# Side-chain replacements in a nanobody directed at a bacterial thioredoxin domain

A lone arginine stood out in the site on the target, a bacterial thioredoxin domain. It lay on a strand near an aspartate and a serine, beside a helical surface rich in leucine and alanine.

Target sequence: MLTLETPQQLAEALAQHPGLLLLIGGKDCGVCQVLKPKIASLLVTEFPAMTLAYIDCQASGEVLCGQIGVFSLPVVRVFFHGDSFGELTRVFSMADIKNLLERPYSLCFN

Starting nanobody: EVQLVESGGGLVQAGGSLRLSCVASGITLRNPLMAWYRQPPGNERDWVATIIDRLLLYADSVKGRFTVSRDNAKNTLYLQMNSLEPEDTATYYCWDHSNKIWGQGTLVTVSS

Computed backbone of the complex, before any changes:
């Protein structure tokens, strides 16, 4: 799992990883802290080519979250080969995350 | 074949402005990851800005002064550079992530 703090780190992660799931959360966000280990497990078991990246808007990632305009938590964004393939905000399930990943993951890695 | 051609560089006084253009051929610019880099004389290539979809990211040294934008109808990526400083002197390069290709570069010289 990558923890991103700066805009340059996010730009590099997007460029270097063919599949990237960006979780934007906060240390004081209980839902975010529950989602993080569940997303990590989902990727390891079902989507192993994906890289998990995390931004903590309430800790080291505060400035980065300001630059990217995140107003509410949690946020999940999914990227393949530097293209955006979707976003989930505030209220979503693990099933929603899996549904977002399945087709583009299969097209990119299978 | 995919090709990127930068233009708009030149000599400008400190405090001035320039707009760089990067024209792409052989591809359609639709939400791909593209970036601007710069190489100061005698130094390594440094990241300046990245655009992917509506996500705009800037190096700390240029934030608030530089703006990256894209015109898909003209297949062109732009870098608007305001409040230029001598430290902005560099060859500026356009980067297309999808094809892993650099442009040839355009020289910007900022005089004091």
């Amino acid at each position: 799992m990558l923890t991103l703090e700066t805009p340059q780190q996010l730009a590099e992660a997007l460029a270097q990883h063919p599949g990237l799931l960006l979780l934007i959360g906060g240390k004081d966000c209980g839902v975010c802290q529950v989602l993080k280990p569940k997303i990590a497990s989902l990727l390891v078991t079902e989507f192993p080519a994906m890289t998990l990246a995390y931004i903590d808007c309430q800790a080291s990632g505060e400035v980065l979250c300001g630059q990217i305009g995140v107003f509410s938590l949690p946020v999940v964004r999914v990227f393949f080969h530097g293209d955006s393939f979707g976003e989930l905000t505030r209220v979503f399930s693990m099933a929603d995350i899996k549904n977002l990943l399945e087709r583009p993951y299969s097209l990119c890695f299978n | 074949e995919v090709q990127l051609v930068e233009s708009g560089g030149g000599l400008v006084q400190a405090g001035g402005s320039l707009r760089l253009s990067c024209v792409a051929s052989g591809i359609t610019l639709r939400n791909p990851l593209m970036a601007w880099y710069r190489q100061p004389p005698g130094n390594e290539r440094d990241w300046v800005a990245t655009i992917i979809d509506r996500l705009l990211l800037y190096a700390d040294s240029v934030k608030g002064r530089f703006t990256v934008s894209r015109d898909n109808a003209k297949n062109t990526l732009y870098l608007q550079m305001n409040s230029l400083e001598p430290e902005d002197t560099a060859t500026y390069y356009c980067w297309d992530h999808s094809n892993k290709i650099w442009g040839q570069g355009t020289l910007v010289t900022v005089s004091s």

Numbering runs sequentially along each chain, not by an antibody scheme. Initially, the binder's three complementarity-determining regions (CDRs) and part of its framework met the target's first helix (Pro7 to Ala15), the helical pair Gln67 and Ile68, and the stretch from Phe79 to Ser84. Each mutant was made from the best design so far, the incumbent. All structures and outcomes were computed, and none was tested experimentally.

## P32L

Relative to the incumbent, P32L made the predicted interaction neither stronger nor weaker. In CDR1, proline had grazed target Gly82 and Asp83, and leucine grazed only Asp83. The replacement was not kept.

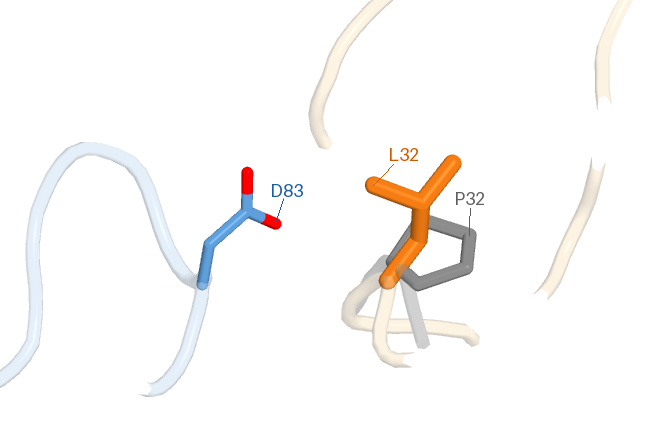
P32L beside target Asp83, with the old side chain in gray, the new in orange and target residues in blue. These views use one predicted model apiece and draw its polar contacts as dashes; only those that persist from model to model count as bonds in the text.

## T50D/D53V/L57G

The T50D/D53V/L57G mutant was predicted to be a severely impaired binder. In CDR2, Thr50 had rested on target Ala11, Asp53 on Ser84, and Leu57 on Pro7, Leu10 and Ala11. The mutant could not be placed reliably, perhaps because it stripped nonpolar cover from the helix while bringing a charge against it.

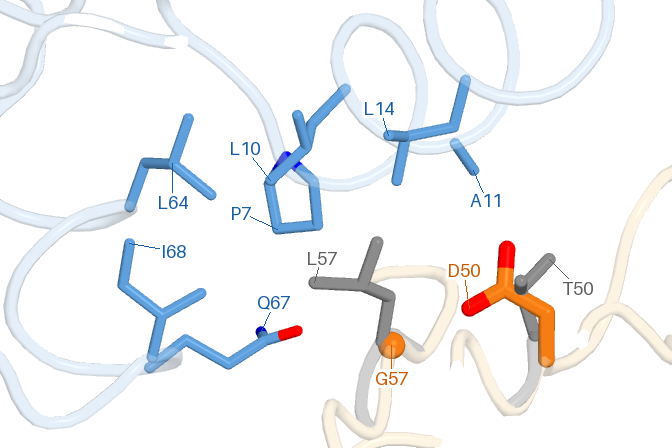
L57G and T50D, overlaid on the earlier pose, near target Pro7, Leu10 and Ala11.

## P32G/D53T/H97D

The binder with P32G/D53T/H97D was a far weaker predicted hit than the incumbent. His97 in CDR3 had hydrogen-bonded to the backbone of target Ala15, while the other positions bordered target Gly82 to Ser84. No dependable arrangement emerged, and the damage could not be assigned to one replacement.

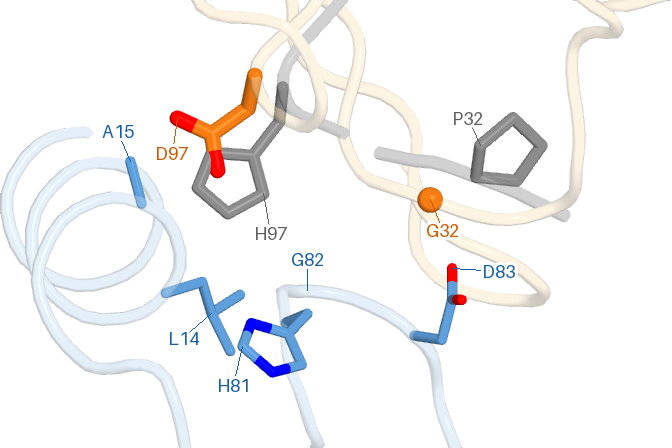
H97D and P32G with target Ala15, His81, Gly82 and Asp83.

## N31K/L57N/Y58K/H97N

Predicted binding worsened greatly with N31K/L57N/Y58K/H97N. Binder Asn31 had been peripheral, but Leu57 and His97 had engaged the first helix, and Tyr58 had made a backbone hydrogen bond to target Gln67. The binding mode became uncertain, possibly because a polar amide suited the leucine's nonpolar patch poorly.

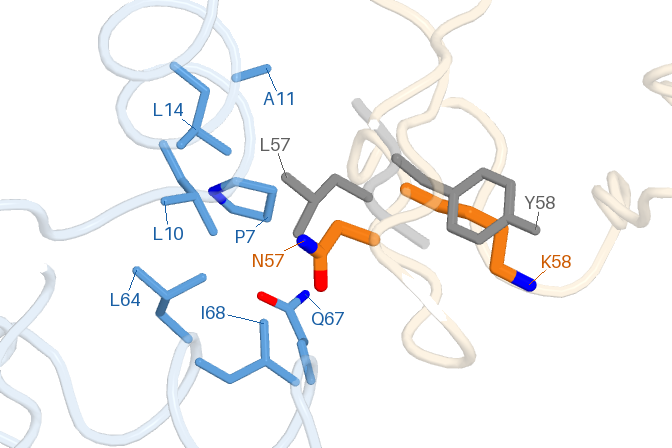
L57N and Y58K with target Pro7, Leu10, Ala11 and Gln67.

## L33Y/I52T/Y58K

Against the incumbent, L33Y/I52T/Y58K made the modelled interaction much weaker. Leu33 in CDR1 had lain against target Leu14, Ala15 and Gly82, and Ile52 in CDR2 against Phe79, Gly82 and Asp83. Tyrosine may have been too bulky at 33, although no credible complex was available to show this. The starting design still stood.

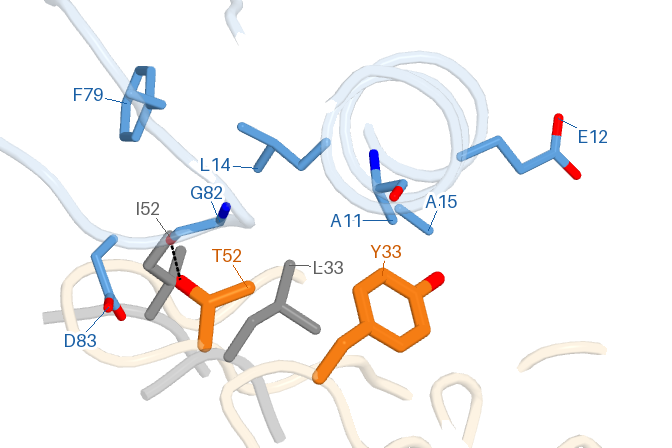
L33Y and I52T with target Leu14, Ala15, Phe79 and Gly82.

## I52G/R54G/L56D

The I52G/R54G/L56D mutant was predicted to be an improved binder and became the incumbent. In CDR2, Gly52 kept only a light touch on target Gly82, position 56 still skimmed Gln67, and binder Asp53 gained contact with target Asp83. Binder Arg54 had lacked a steady partner, whereas Gly54 brushed target Arg77. Removing a positive charge near that arginine may have helped, as may the flexibility of glycine.

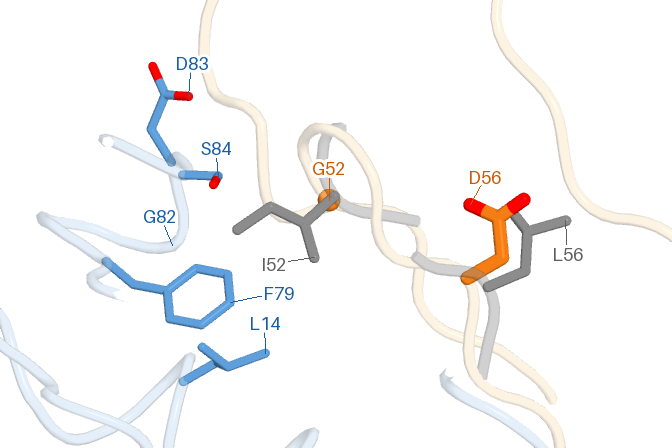
I52G and L56D with target Phe79, Gly82, Asp83 and Ser84.

## L55I

The binder with L55I was a comparable hit in the predictions and was not retained. This CDR2 side chain kept target Phe79 but exchanged Ile68 for Leu14 and Arg77, apparently an even trade between similar hydrophobic shapes.

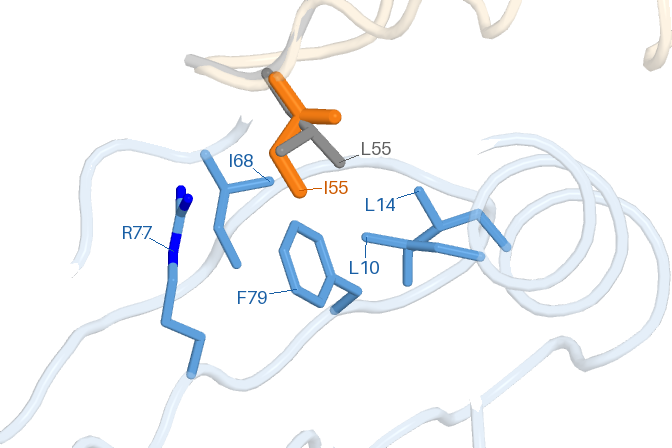
L55I among target Leu14, Ile68, Arg77 and Phe79.

## L33M/L55H/Y58L

Computed binding worsened sharply with L33M/L55H/Y58L. Binder Leu33 had covered target Leu14 and Ala15, and Leu55 had covered Ile68 and Phe79. The mutant found no well-defined position; flexible methionine and polar histidine may have been poor substitutes on those nonpolar surfaces.

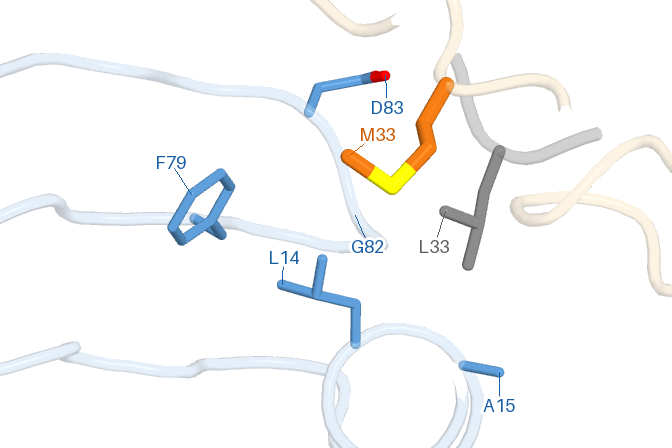
L33M with target Leu14, Ala15 and Phe79.

## D53S/D56L/H97N

Relative to the incumbent, D53S/D56L/H97N strengthened the predicted interaction and was carried forward. Binder Asp53 had sat close to the like-charged target Asp83, whereas serine merely brushed Ser84, suggesting relief of repulsion. The restored Leu56 remained marginal.

Binder Asn97 stayed against target Ala15 without the histidine's hydrogen bond, and binder Lys100 now bonded to that backbone. Binder Leu55 lost its contacts with target Ile68 and Phe79. No single replacement could be credited.

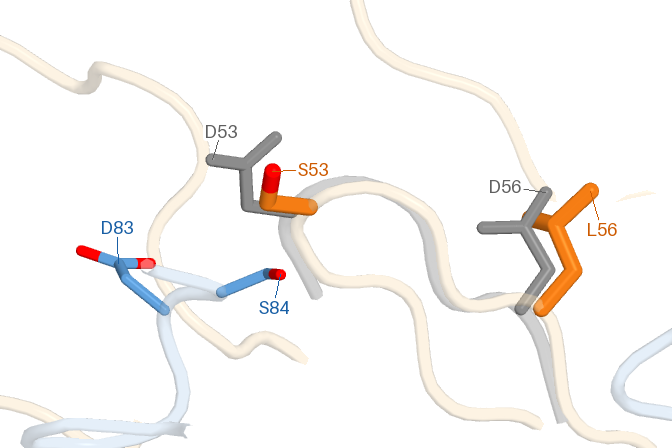
D53S and D56L with target Asp83 and Ser84.

## S53T/L56F/L57I

The S53T/L56F/L57I mutant was modelled as an impaired binder and was set aside. Thr53 gained a hydrogen bond to target Asp83 and firmer contact with Ser84, Phe56 only skimmed Gln67, and Ile57 met the same helical residues as leucine. These contacts did not explain the loss.

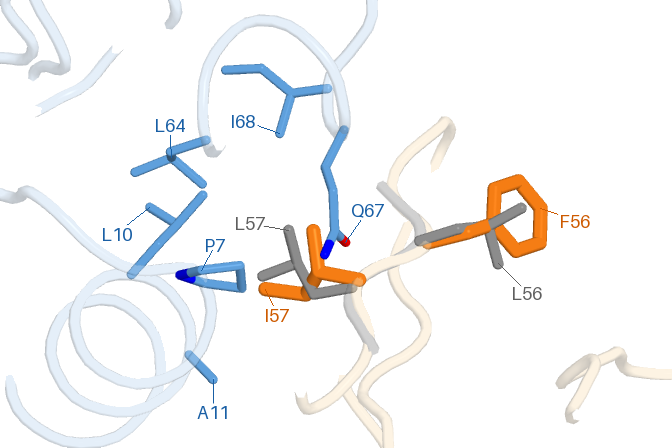
L57I and L56F with target Pro7, Leu10, Ala11 and Gln67.

## G54D

The binder with G54D was a stronger predicted hit and succeeded the incumbent. Where glycine had just reached target Arg77, aspartate hydrogen-bonded to target Ser84, and binder Ser53 gained a bond to that serine's backbone. This isolated replacement probably anchored CDR2 to the strand, with the nearby arginine favoring a negative charge.

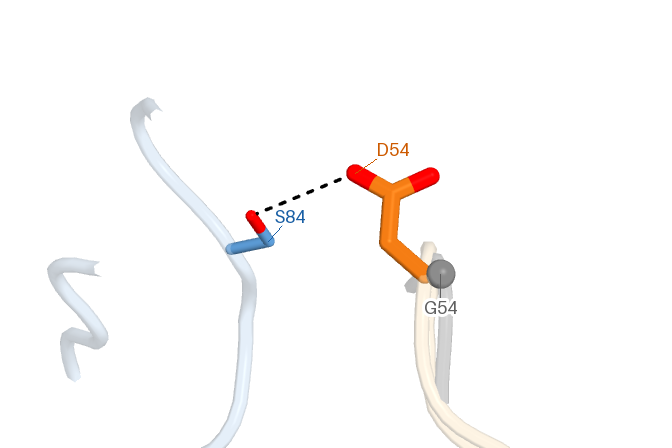
G54D beside target Ser84.

## L56F/L57A/Y58K

Expected binding worsened greatly with L56F/L57A/Y58K. No trustworthy placement remained. Alanine was plausibly too short to cover target Pro7, Leu10 and Ala11 as binder Leu57 had, although the flanking replacements near target Gln67 may have contributed.

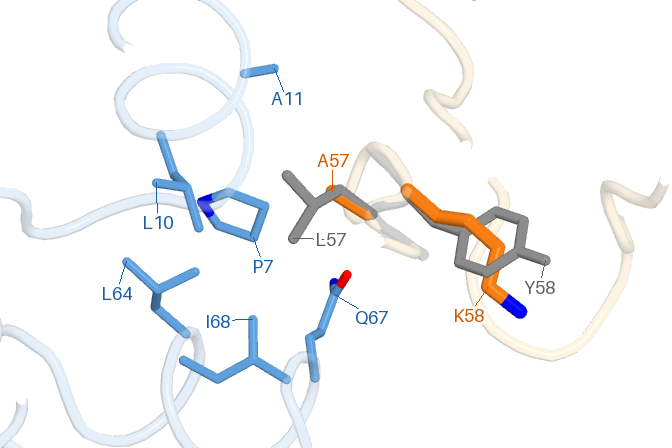
L57A and Y58K, overlaid on the earlier pose, near target Pro7, Leu10, Ala11 and Gln67.

## L57F

Compared with the incumbent, L57F made the predicted interaction far weaker. The ring kept the leucine's partners and also reached target Leu14, Gln67 and Ile68. Binder Leu55 regained target Phe79, but binder Ser53 lost its bond to the Ser84 backbone. The extra bulk may have displaced CDR2, so that broader contact meant a poorer fit.

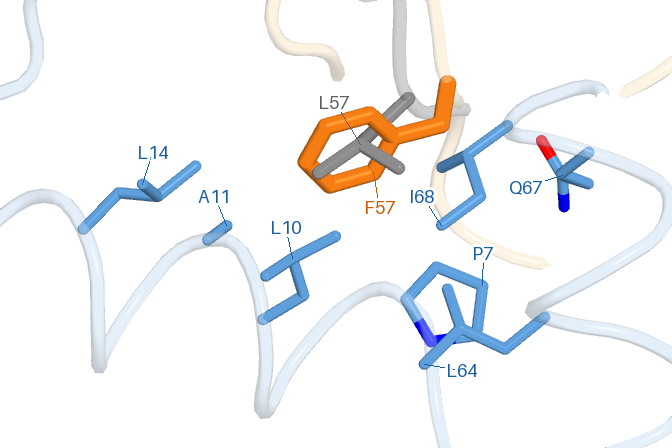
L57F among target Pro7, Leu10, Ala11, Leu14, Gln67 and Ile68.

## N31F/P32L/L55I/N99Y

The N31F/P32L/L55I/N99Y mutant was computed to be an improved binder and was adopted. Leu32 settled against target Asp83, which proline had only grazed, and Ile55 kept the contact with target Leu14. Neither Phe31 in CDR1 nor Tyr99 in CDR3 had a steady partner. Elsewhere, binder Asp54 gained a backbone hydrogen bond to target Arg77, and binder Trp95 came against Ala15.

Because P32L and L55I had each been neutral in earlier backgrounds, the gain may have reflected their new context or indirect loop adjustments by the aromatic residues.

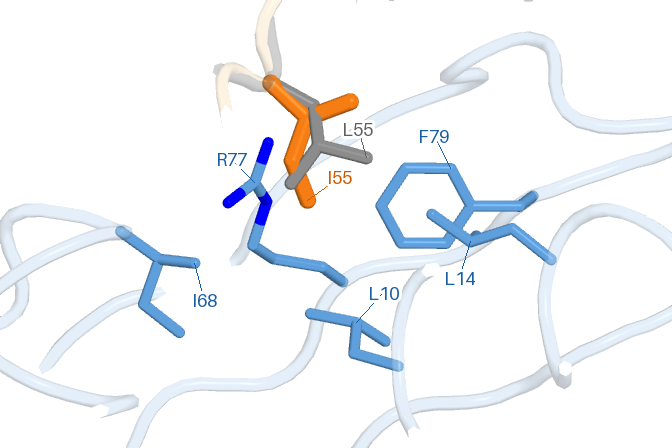
L55I with target Leu10, Leu14, Arg77 and Phe79.

## L33F/S53K/D54E/K100F

The binder with L33F/S53K/D54E/K100F was a far weaker hit by prediction. In the incumbent, Asp54 had formed a salt bridge with target Arg77 and a hydrogen bond with Ser84, Lys100 had bonded to the Ala15 backbone, and Leu33 had fitted against the helix. Larger side chains may have disturbed all of these, but the mutant's orientation was unresolved.

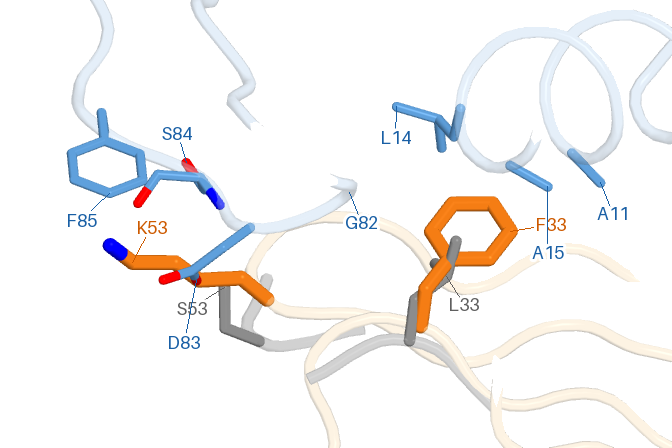
L33F and S53K, overlaid on the earlier pose, near target Leu14, Ala15, Asp83 and Ser84.

## S53Y/D54P/L56P/W95N

Modelled binding worsened severely with S53Y/D54P/L56P/W95N. The replacements removed the carboxylate facing target Arg77 and the indole lying on target Ala15, and the prolines may have distorted CDR2. No convincing complex was obtained.

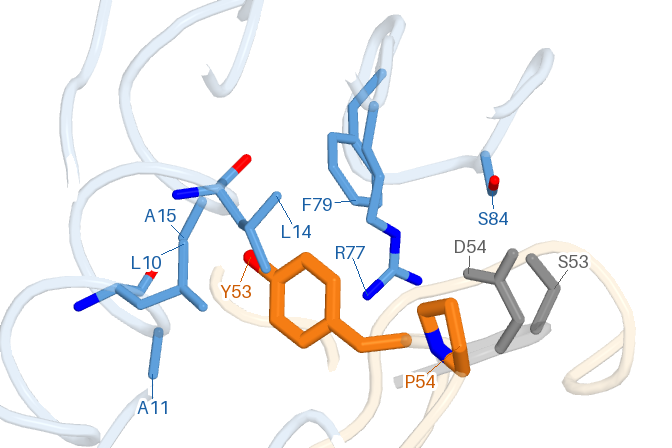
S53Y and D54P, overlaid on the earlier pose, near target Arg77, Phe79 and Ser84.

## The resulting design and the target's preferences

The best design carried N31F/P32L/I52G/D53S/R54D/L55I/H97N/N99Y and was predicted to bind far better than the starting nanobody, with a confidently modelled interface.

Final sequence: EVQLVESGGGLVQAGGSLRLSCVASGITLRFLLMAWYRQPPGNERDWVATIGSDILLYADSVKGRFTVSRDNAKNTLYLQMNSLEPEDTATYYCWDNSYKIWGQGTLVTVSS

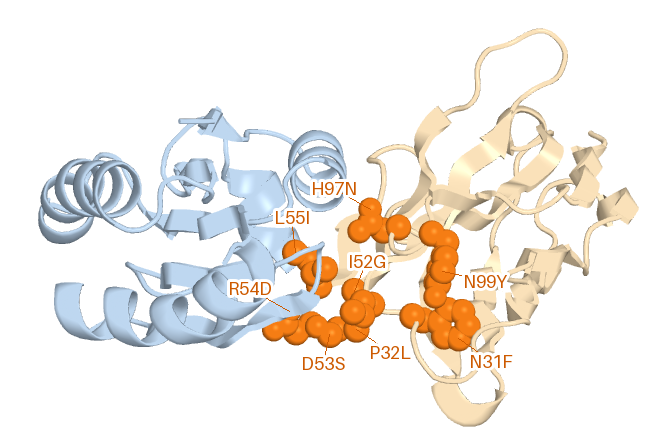
The final complex, with the target in pale blue, the binder in pale orange and side chains that differ from the start as orange spheres.

The predictions favored close, largely nonpolar cover of the target's first helix by binder Leu33, Trp47, Thr50, Ile55, Leu57 and Trp95. Leucine or isoleucine served at 55. Every mutant that replaced Leu33, Leu57 or Tyr58 fared worse, although only L57F isolated the effect.

Around this patch, the predictions favored aspartate at binder position 54, facing target Arg77 and Ser84, with glycine at 52 and a small neutral serine at 53. Binder Asn97 and Lys100 supplied hydrogen bonds to the backbones of target His81 and Ala15, respectively. Binder Leu32 lay against target Asp83, and binder Tyr58 and Lys63 held target Gln67.

The clearest thing to avoid was a phenylalanine ring at binder position 57. Less directly, the predictions argued against small or polar residues there, aromatic bulk at 33, prolines in CDR2, and like charges facing target Arg77 or Asp83.